Scientist: The target is Rho-binding antiterminator, or possibly one domain of it, and the binder is a nanobody.

Target: MPNVSPATASYSVQGMLREYLGSGQLTEVIYRDSAGQVCQVHDVIRDLCSRAGQDFLLLGRGTLLPFDHVITINGRLLTDSAG

Starting nanobody: EVQLLESGGGLVQPGGSLRLSCAASGRISRFLLLAWFRQAPGKERELVSEIFVNGIIRYADSVKGRFTISRDNSKNTLYLQMNSLKPEDTAVYYCNAATVTRGGSNQYWGQGTLVTVSS

The two are predicted to dock like this:
């Protein structure tokens, strides 16, 4: 699967990340878990961090979501064409 | 409630082609995403391809250039055209769809259709 990273996301996605990151706003995140299940969580986006060359969203409850598994944030698709 | 029904699986020789179909009981134009997964015996289920509501399509690296996902919204049907089939493509193929509502996400799976690639 093509990797979508915060640095290669569309300008609208980058702006959304800047708005919500560290803001304390409760945010809806839709993602695929490791088994392929589509899941929904409502949490704050605390940080965007990297481990071993992969980007993650850190949520307020401590969940680390691989960024390329995230489908939407507040209803906005992160699958816009990269670049 | 959406029901998904796969068809088109079968036995095919290496290099052959098959077209899988997934008929949906609901309007597929409203889904957040539609996808094909596959599961080979003894292996974990893996994503093969998906198409998002905005029209963006993704493929697993192992199938790029050989498989094509498409949809026909008027027939509420998702397709997977599989060309240049290899023995490693042998698996049960599952149709998957997801929606988002106020109360959460809903997702749906079909029963699967078996594809066997063997000489």
């Amino acid at each position: 699967m093509p990797n979508v990273s915060p640095a290669t996301a569309s300008y609208s996605v980058q702006g959304m990340l800047r708005e919500y990151l560290g803001s304390g706003q409760l945010t809806e995140v839709i993602y695929r878990d490791s088994a392929g299940q589509v899941c929904q969580v409502h949490d704050v986006i605390r940080d965007l961090c990297s481990r071993a060359g992969q980007d993650f969203l850190l949520l307020g409850r401590g969940t680390l979501l691989p960024f390329d598994h995230v489908i939407t944030i507040n209803g906005r698709l992160l699958t816009d064409s990269a670049g | 409630e959406v029901q998904l029904l796969e068809s088109g699986g079968g036995l095919v020789q290496p290099g052959g082609s098959l077209r899988l179909s997934c008929a949906a009981s609901g309007r597929i134009s409203r889904f957040l995403l539609l996808a094909w997964f596959r599961q080979a015996p003894g292996k974990e289920r893996e994503l093969v391809s998906e198409i998002f509501v905005n029209g963006i399509i993704r493929y697993a690296d192992s199938v790029k250039g050989r498989f094509t996902i498409s949809r026909d919204n008027s027939k509420n049907t998702l397709y997977l055209q599989m060309n240049s089939l290899k023995p490693e493509d042998t698996a049960v193929y599952y149709c998957n769809a997801a929606t988002v509502t106020r109360g959460g996400s809903n997702q749906y799976w079909g029963q699967g259709t078996l594809v066997t690639v063997s000489s």

Where is the binding site?

Colleague: It spans strands bearing the target's I30, R32, Q37, V38, Q40 and I71, and extends to L77 in a loop and T79 in a helix. Numbering runs sequentially along each chain, without an antibody scheme. All the structures and binding effects here are computer predictions, not laboratory measurements.

Scientist: Each candidate is compared with the best design so far, the baseline. What do I57T and R58K do in the binder's CDR2?

Colleague: Together they are expected to help, and they enter the baseline. Position 57 makes no lasting contact either way. R58 rests against the target's P2, whereas K58 only grazes its D68. These contacts don't explain the gain, and neither substitution can be credited alone.

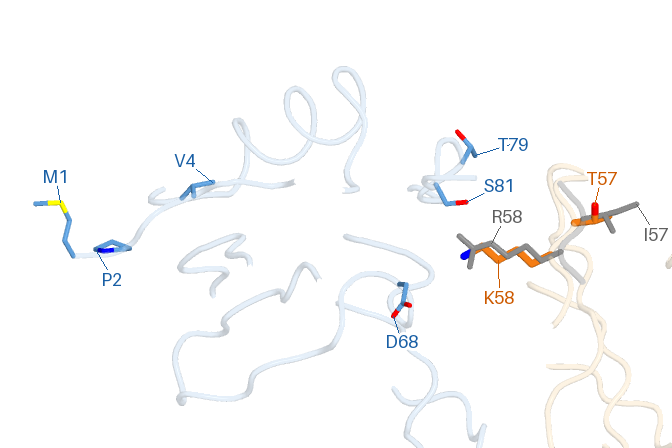
R58K and I57T near the target's P2 and D68, with old side chains gray, new ones orange and target residues blue. Only one of the repeated predictions is pictured each time, with dashes for its possible hydrogen bonds; the text goes by what most predictions agree on, which may be fewer bonds.

Scientist: What about R102P in CDR3?

Colleague: Predicted binding is about the same, so the baseline stands. Arginine brushes the target's Q40, and proline brushes Q40 and H42. With so little contact, the positive charge seems dispensable.

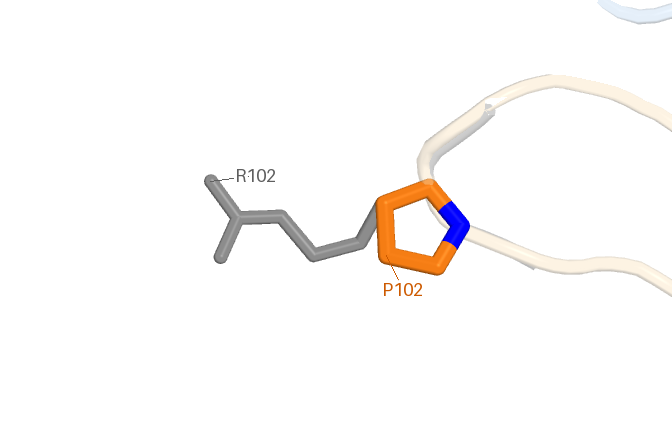
R102P, with no target residue near enough to draw.

Scientist: And G104W with Q107N, also in CDR3?

Colleague: This pair is predicted to boost binding and is carried forward. G104's backbone hydrogen bond to the target's Q40 gives way to a glancing tryptophan contact. The shorter N107 still lies against the target's Q37 and V38 and bonds to V38's backbone, while the binder's framework W109 takes over hydrogen bonding to Q37. That arrangement may suit the strand better, though the two substitutions aren't separated.

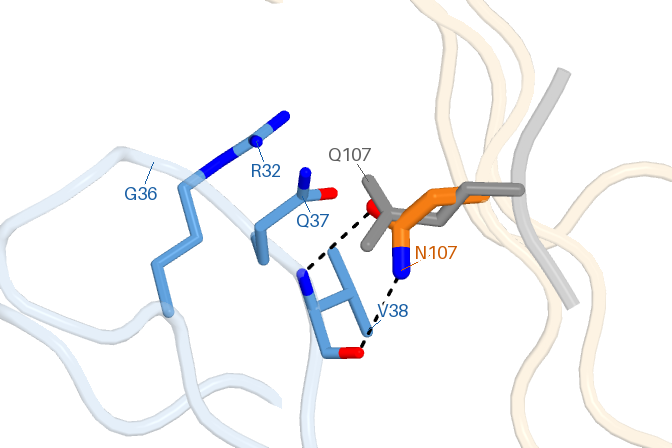
Q107N beside the target's R32, G36, Q37 and V38.

Scientist: Staying in CDR3, how does N96D with N107I fare?

Colleague: It is expected to hurt badly and is dropped. In the baseline, N96 hydrogen-bonds to the target's R32, and N107 to the backbone of V38. Aspartate might seem a natural partner for arginine, while isoleucine's side chain cannot hydrogen-bond at all. But the candidate has no reliable placement on the target, so the cause stays uncertain.

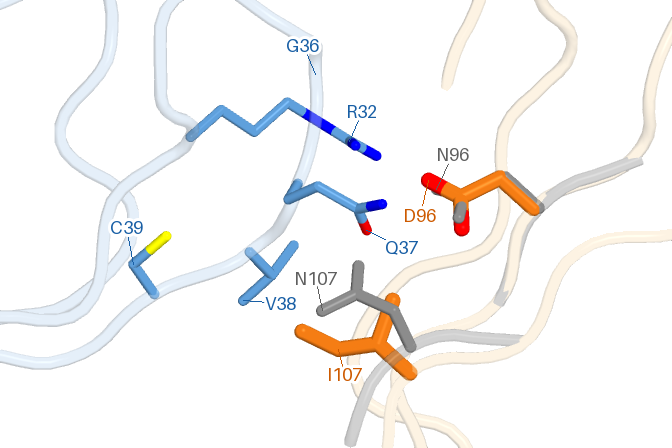
N107I and N96D laid onto the earlier design's pose, near the target's R32, Q37 and V38.

Scientist: What happens with F52S and N54Y in CDR2?

Colleague: They are predicted to diminish binding sharply, so neither stays. F52 covers the target's I71, L77 and T79, while serine hardly reaches L77. N54 touches L77 and hydrogen-bonds to T79 and D80, but tyrosine ends up against P6 as the nanobody repositions. The binder's L32, L33 and I56 lose contacts too. Removing a ring from a largely hydrophobic patch is a plausible cause, as is the added bulk at 54.

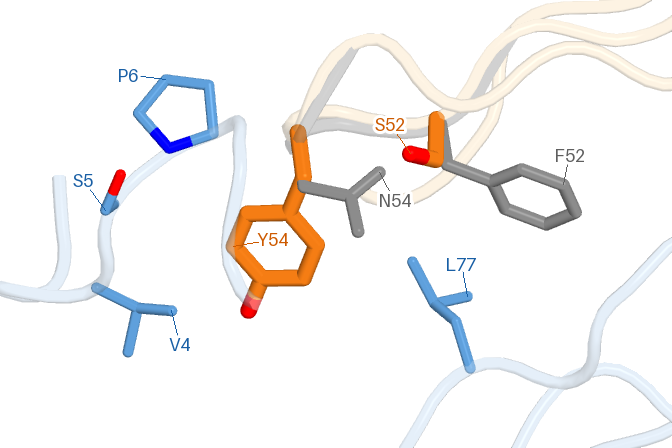
N54Y and F52S near the target's P6 and L77, with the old binder laid onto the new pose.

Scientist: How about N106Y in CDR3?

Colleague: It makes no appreciable difference to predicted binding and isn't kept. Neither side chain stays in touch with the target, so the ring apparently has nothing to cover.

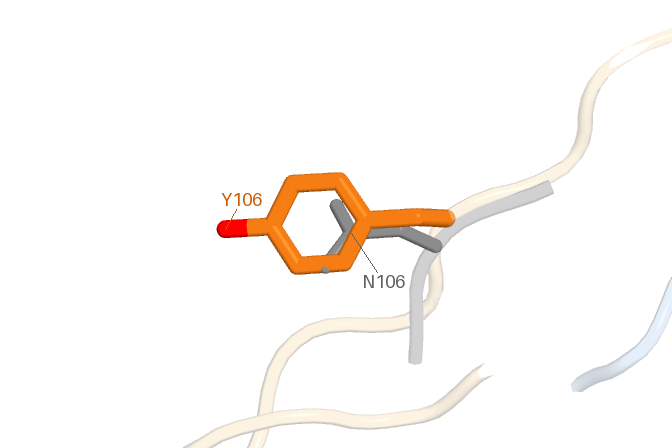
N106Y, with no target residue within drawing range.

Scientist: And its neighbor, S105V?

Colleague: That is expected to help, and it joins the baseline. Serine touches the target's V38 and hydrogen-bonds to its backbone. Valine gives up that bond but nestles against I30, V38 and Q40, with its own backbone bonding to Q40. The binder's L32 also reaches I30, while V100 leaves it. Valine probably suits this spot because it is hydrophobic like I30 and V38, and its branched shape favors an extended backbone.

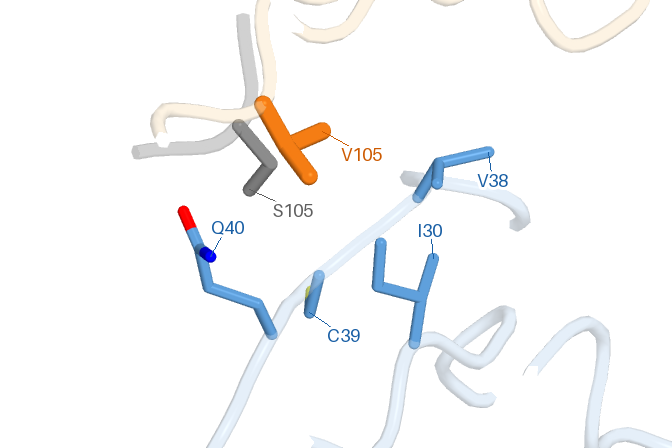
S105V against the target's I30, V38 and Q40.

Scientist: What does R102P do in this new baseline?

Colleague: Again the expected effect is neutral, and it is left out. Neither residue holds a contact with the target. The binder's V100 replaces L32 against the target's I30, and G103 and V105 lose their backbone bonds to Q40, which suggests some leeway in how this loop sits.

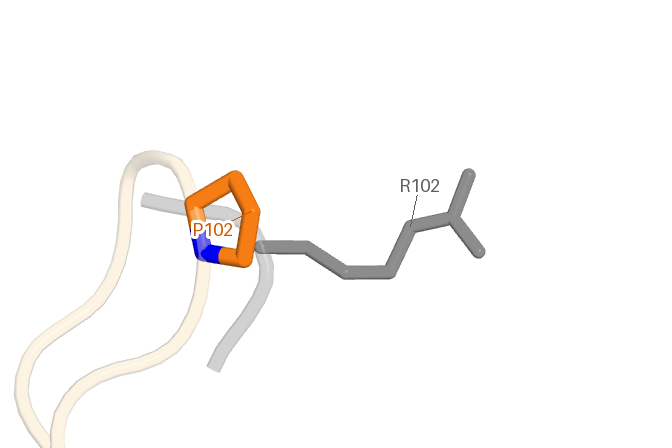
R102P, with no target residue close enough to show.

Scientist: What about L33Y in CDR1 with F52Y in CDR2?

Colleague: Predicted binding drops steeply, and the baseline holds. L33 fits against the target's R32 and I71, whereas tyrosine only skims R32. Y52 keeps I71 but loses L77 and T79. The binder's F37 and N96 also part from R32, and W109 no longer rests against Q37. Extra bulk at 33 or a hydroxyl at 52 may be more than this surface accommodates.

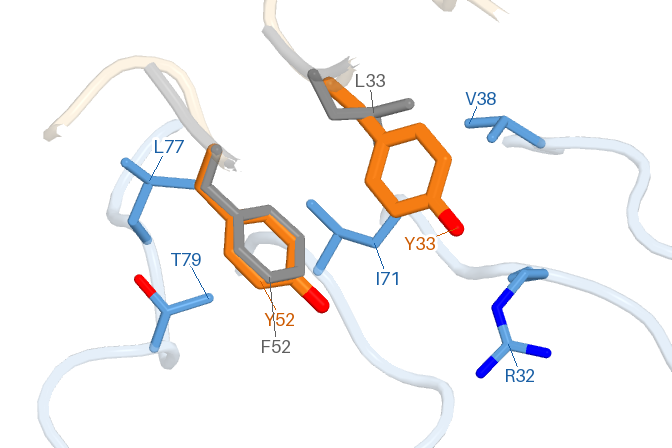
F52Y and L33Y near the target's R32, I71, L77 and T79.

Scientist: And E50L in CDR2 with N96L in CDR3?

Colleague: These are expected to hurt severely and are set aside. E50 forms a salt bridge with the target's R32, and N96 hydrogen-bonds to the same arginine. L50 merely leans on it, and L96 just grazes G36. The nanobody moves, pulling its L33 and F37 off R32. The likely problem is that a charged group at the interface loses its polar partners, which leucines cannot replace.

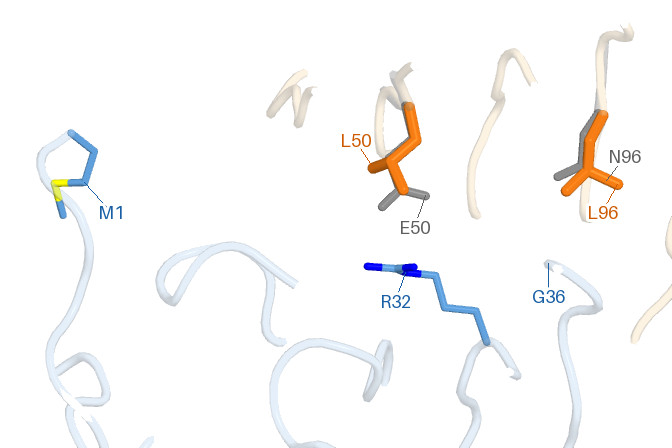
E50L and N96L near the target's M1, R32 and G36.

Scientist: What comes of L33F in CDR1 with A98N in CDR3?

Colleague: The pair is predicted to diminish binding greatly and is discarded. In the baseline, L33 meets the target's R32 and I71, and the small A98 meets V38. Both replacements are larger, so crowding is conceivable, but the candidate settles into no dependable arrangement that could show it.

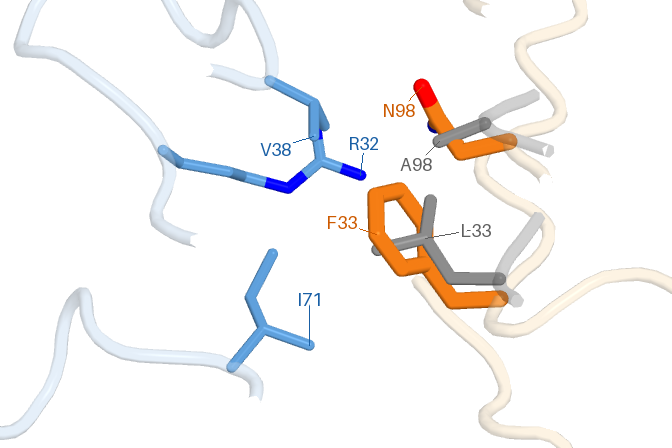
L33F and A98N with the target's R32, V38 and I71.

Scientist: Back in CDR3, what about W104I?

Colleague: Binding is predicted to stay roughly level, so tryptophan remains. Both residues only skirt the target's Q40, and the binder's L32 slips off I30 at no evident cost. The aromatic ring itself therefore seems unnecessary here.

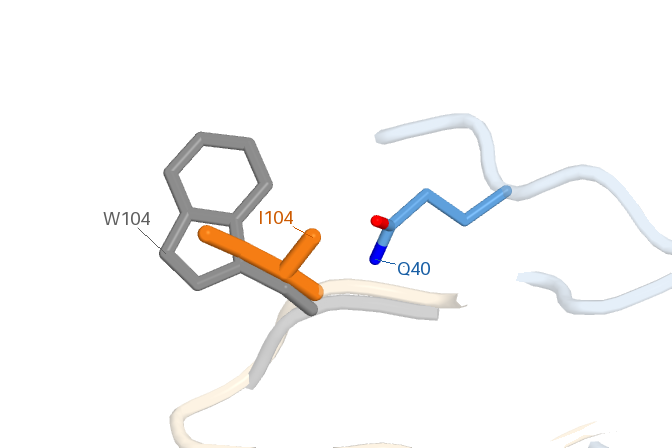
W104I beside the target's Q40.

Scientist: How do L32V in CDR1 and N54S in CDR2 fare?

Colleague: They are expected to hurt a great deal and aren't adopted. The binder's L32 spans the target's I30 and I71, but valine holds on to neither. Serine retains only a trace of N54's contact with L77. As the nanobody resettles, its I56 leaves T79, and V100 replaces V105 against I30. Both new side chains are shorter, so lost reach is a reasonable explanation.

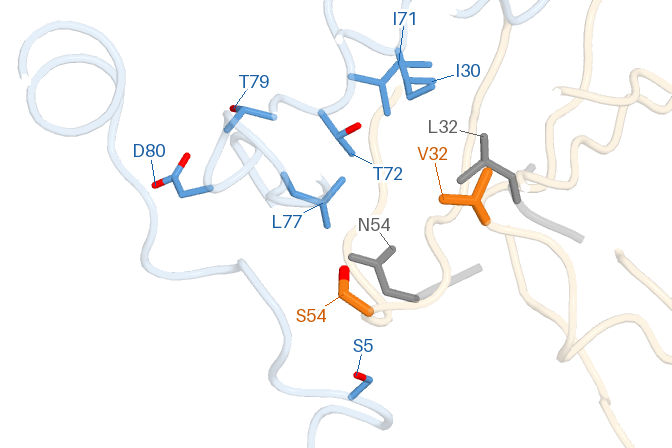
N54S and L32V near the target's I30, I71 and L77.

Scientist: And L33R in CDR1 with N54Y in CDR2?

Colleague: A large loss of binding is predicted, leaving the baseline as it is. Where L33 lies against the target's R32 and I71, R33 puts a positive charge beside R32, although it touches V38 and bonds to G36's backbone. Y54 keeps asparagine's contact with L77. The nanobody shifts, bringing its K58 near R32 as well, while F37 and N96 lose R32 and F52 loses L77. Charge repulsion probably contributes, but the tyrosine may share the blame.

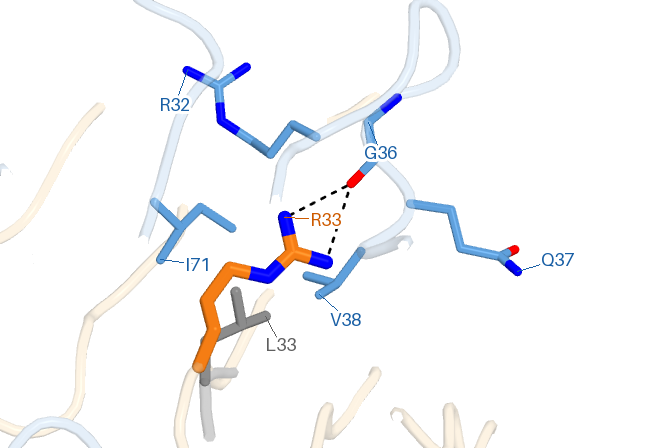
L33R near the target's R32, G36, V38 and I71.

Scientist: What do V53S and I56V do in CDR2?

Colleague: Their expected effect is negligible, and they aren't retained. Position 53 brushes the target's L77 either way. V56 keeps isoleucine's contact with T79 and adds S81. The binder's N54 gains a bond to T79's backbone while L32 loses I30. This edge seems to tolerate smaller side chains.

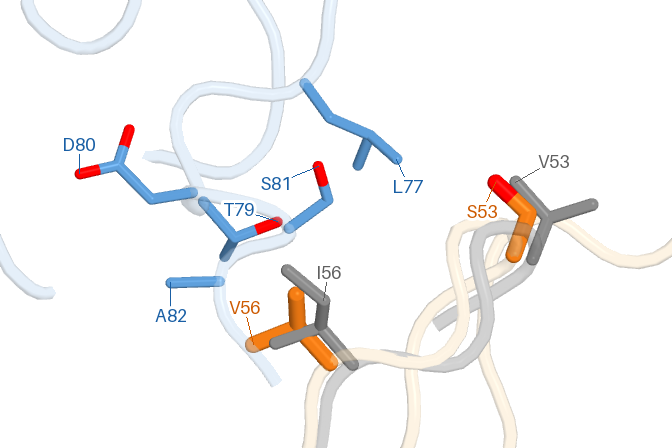
I56V and V53S near the target's L77, T79 and S81.

Scientist: And I56L with Y59S, in the same loop?

Colleague: The prediction is essentially unchanged, and so is the baseline. Leucine rests on the target's T79 as isoleucine does, and position 59 stays clear of the interface with either residue. The exact shape of the aliphatic side chain at 56 appears to matter little.

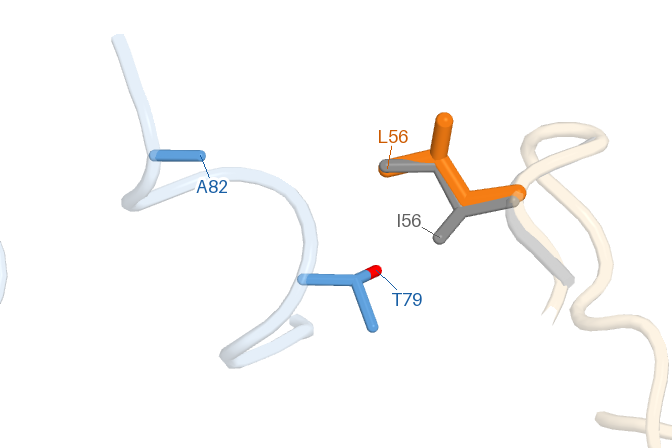
I56L beside the target's T79 and A82.

Scientist: What about L32M in CDR1 with N54D in CDR2?

Colleague: This candidate is expected to hurt and is passed over. Methionine preserves leucine's contacts with the target's I30 and I71. Aspartate still touches L77 and adds a hydrogen bond to T79. However, the binder's V105 comes away from I30 and Q40. That loss, or a negative charge near the target's D80, might outweigh the new bond, though the local contacts don't settle it.

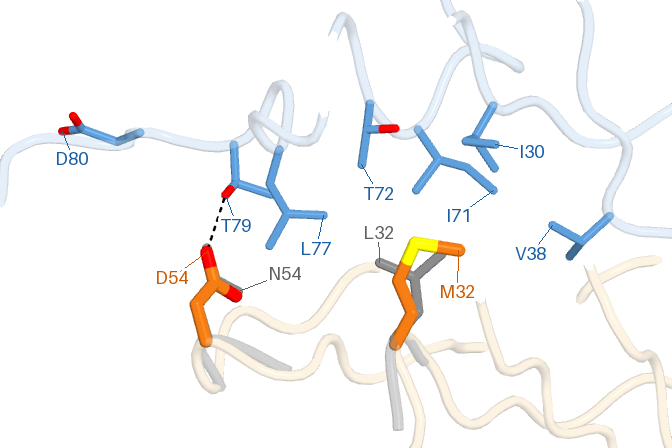
L32M and N54D near the target's I30, I71, L77, T79 and D80.

Scientist: Which design comes out best overall?

Colleague: The one carrying I57T, R58K, G104W, S105V and Q107N. It is predicted to bind far better than the starting nanobody, with moderate confidence in the modelled interface.

Final nanobody: EVQLLESGGGLVQPGGSLRLSCAASGRISRFLLLAWFRQAPGKERELVSEIFVNGITKYADSVKGRFTISRDNSKNTLYLQMNSLKPEDTAVYYCNAATVTRGWVNNYWGQGTLVTVSS

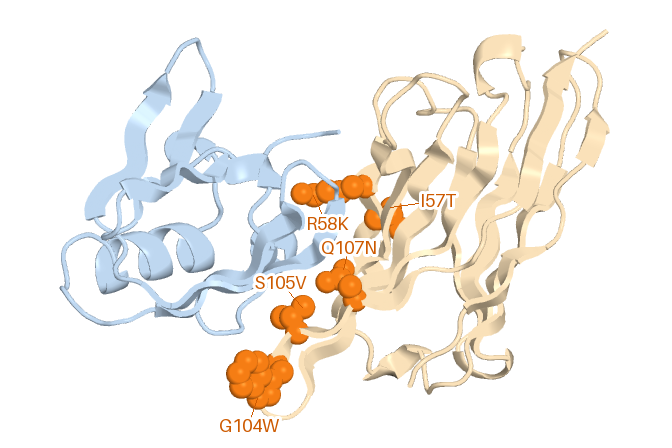
The final complex, with the target pale blue, the binder pale orange and side chains that differ from the start as orange spheres.

Scientist: So what does this target want from a binder?

Colleague: The predictions favor surrounding the target's R32 with an acidic partner at binder position 50 and a neutral hydrogen-bonding one at 96, flanked by L33 and F37. They favor hydrophobic cover for the target's I30, I71 and L77, supplied by the binder's L32, L33 and F52, with N54 alongside and an aliphatic residue at 56 against T79. Along the target's strand from Q37 to Q40, they favor a small A98, valine at 105, and hydrogen bonds from N107 and W109. Binder positions 53, 59, 102, 104 and 106 tolerate the alternatives tried.

They disfavor removing the polar partners of the target's R32, placing positive charge beside it, enlarging binder residue 33, or shrinking the side chains over the hydrophobic patch. Those cautions all come from paired substitutions, so each residue's share remains an inference.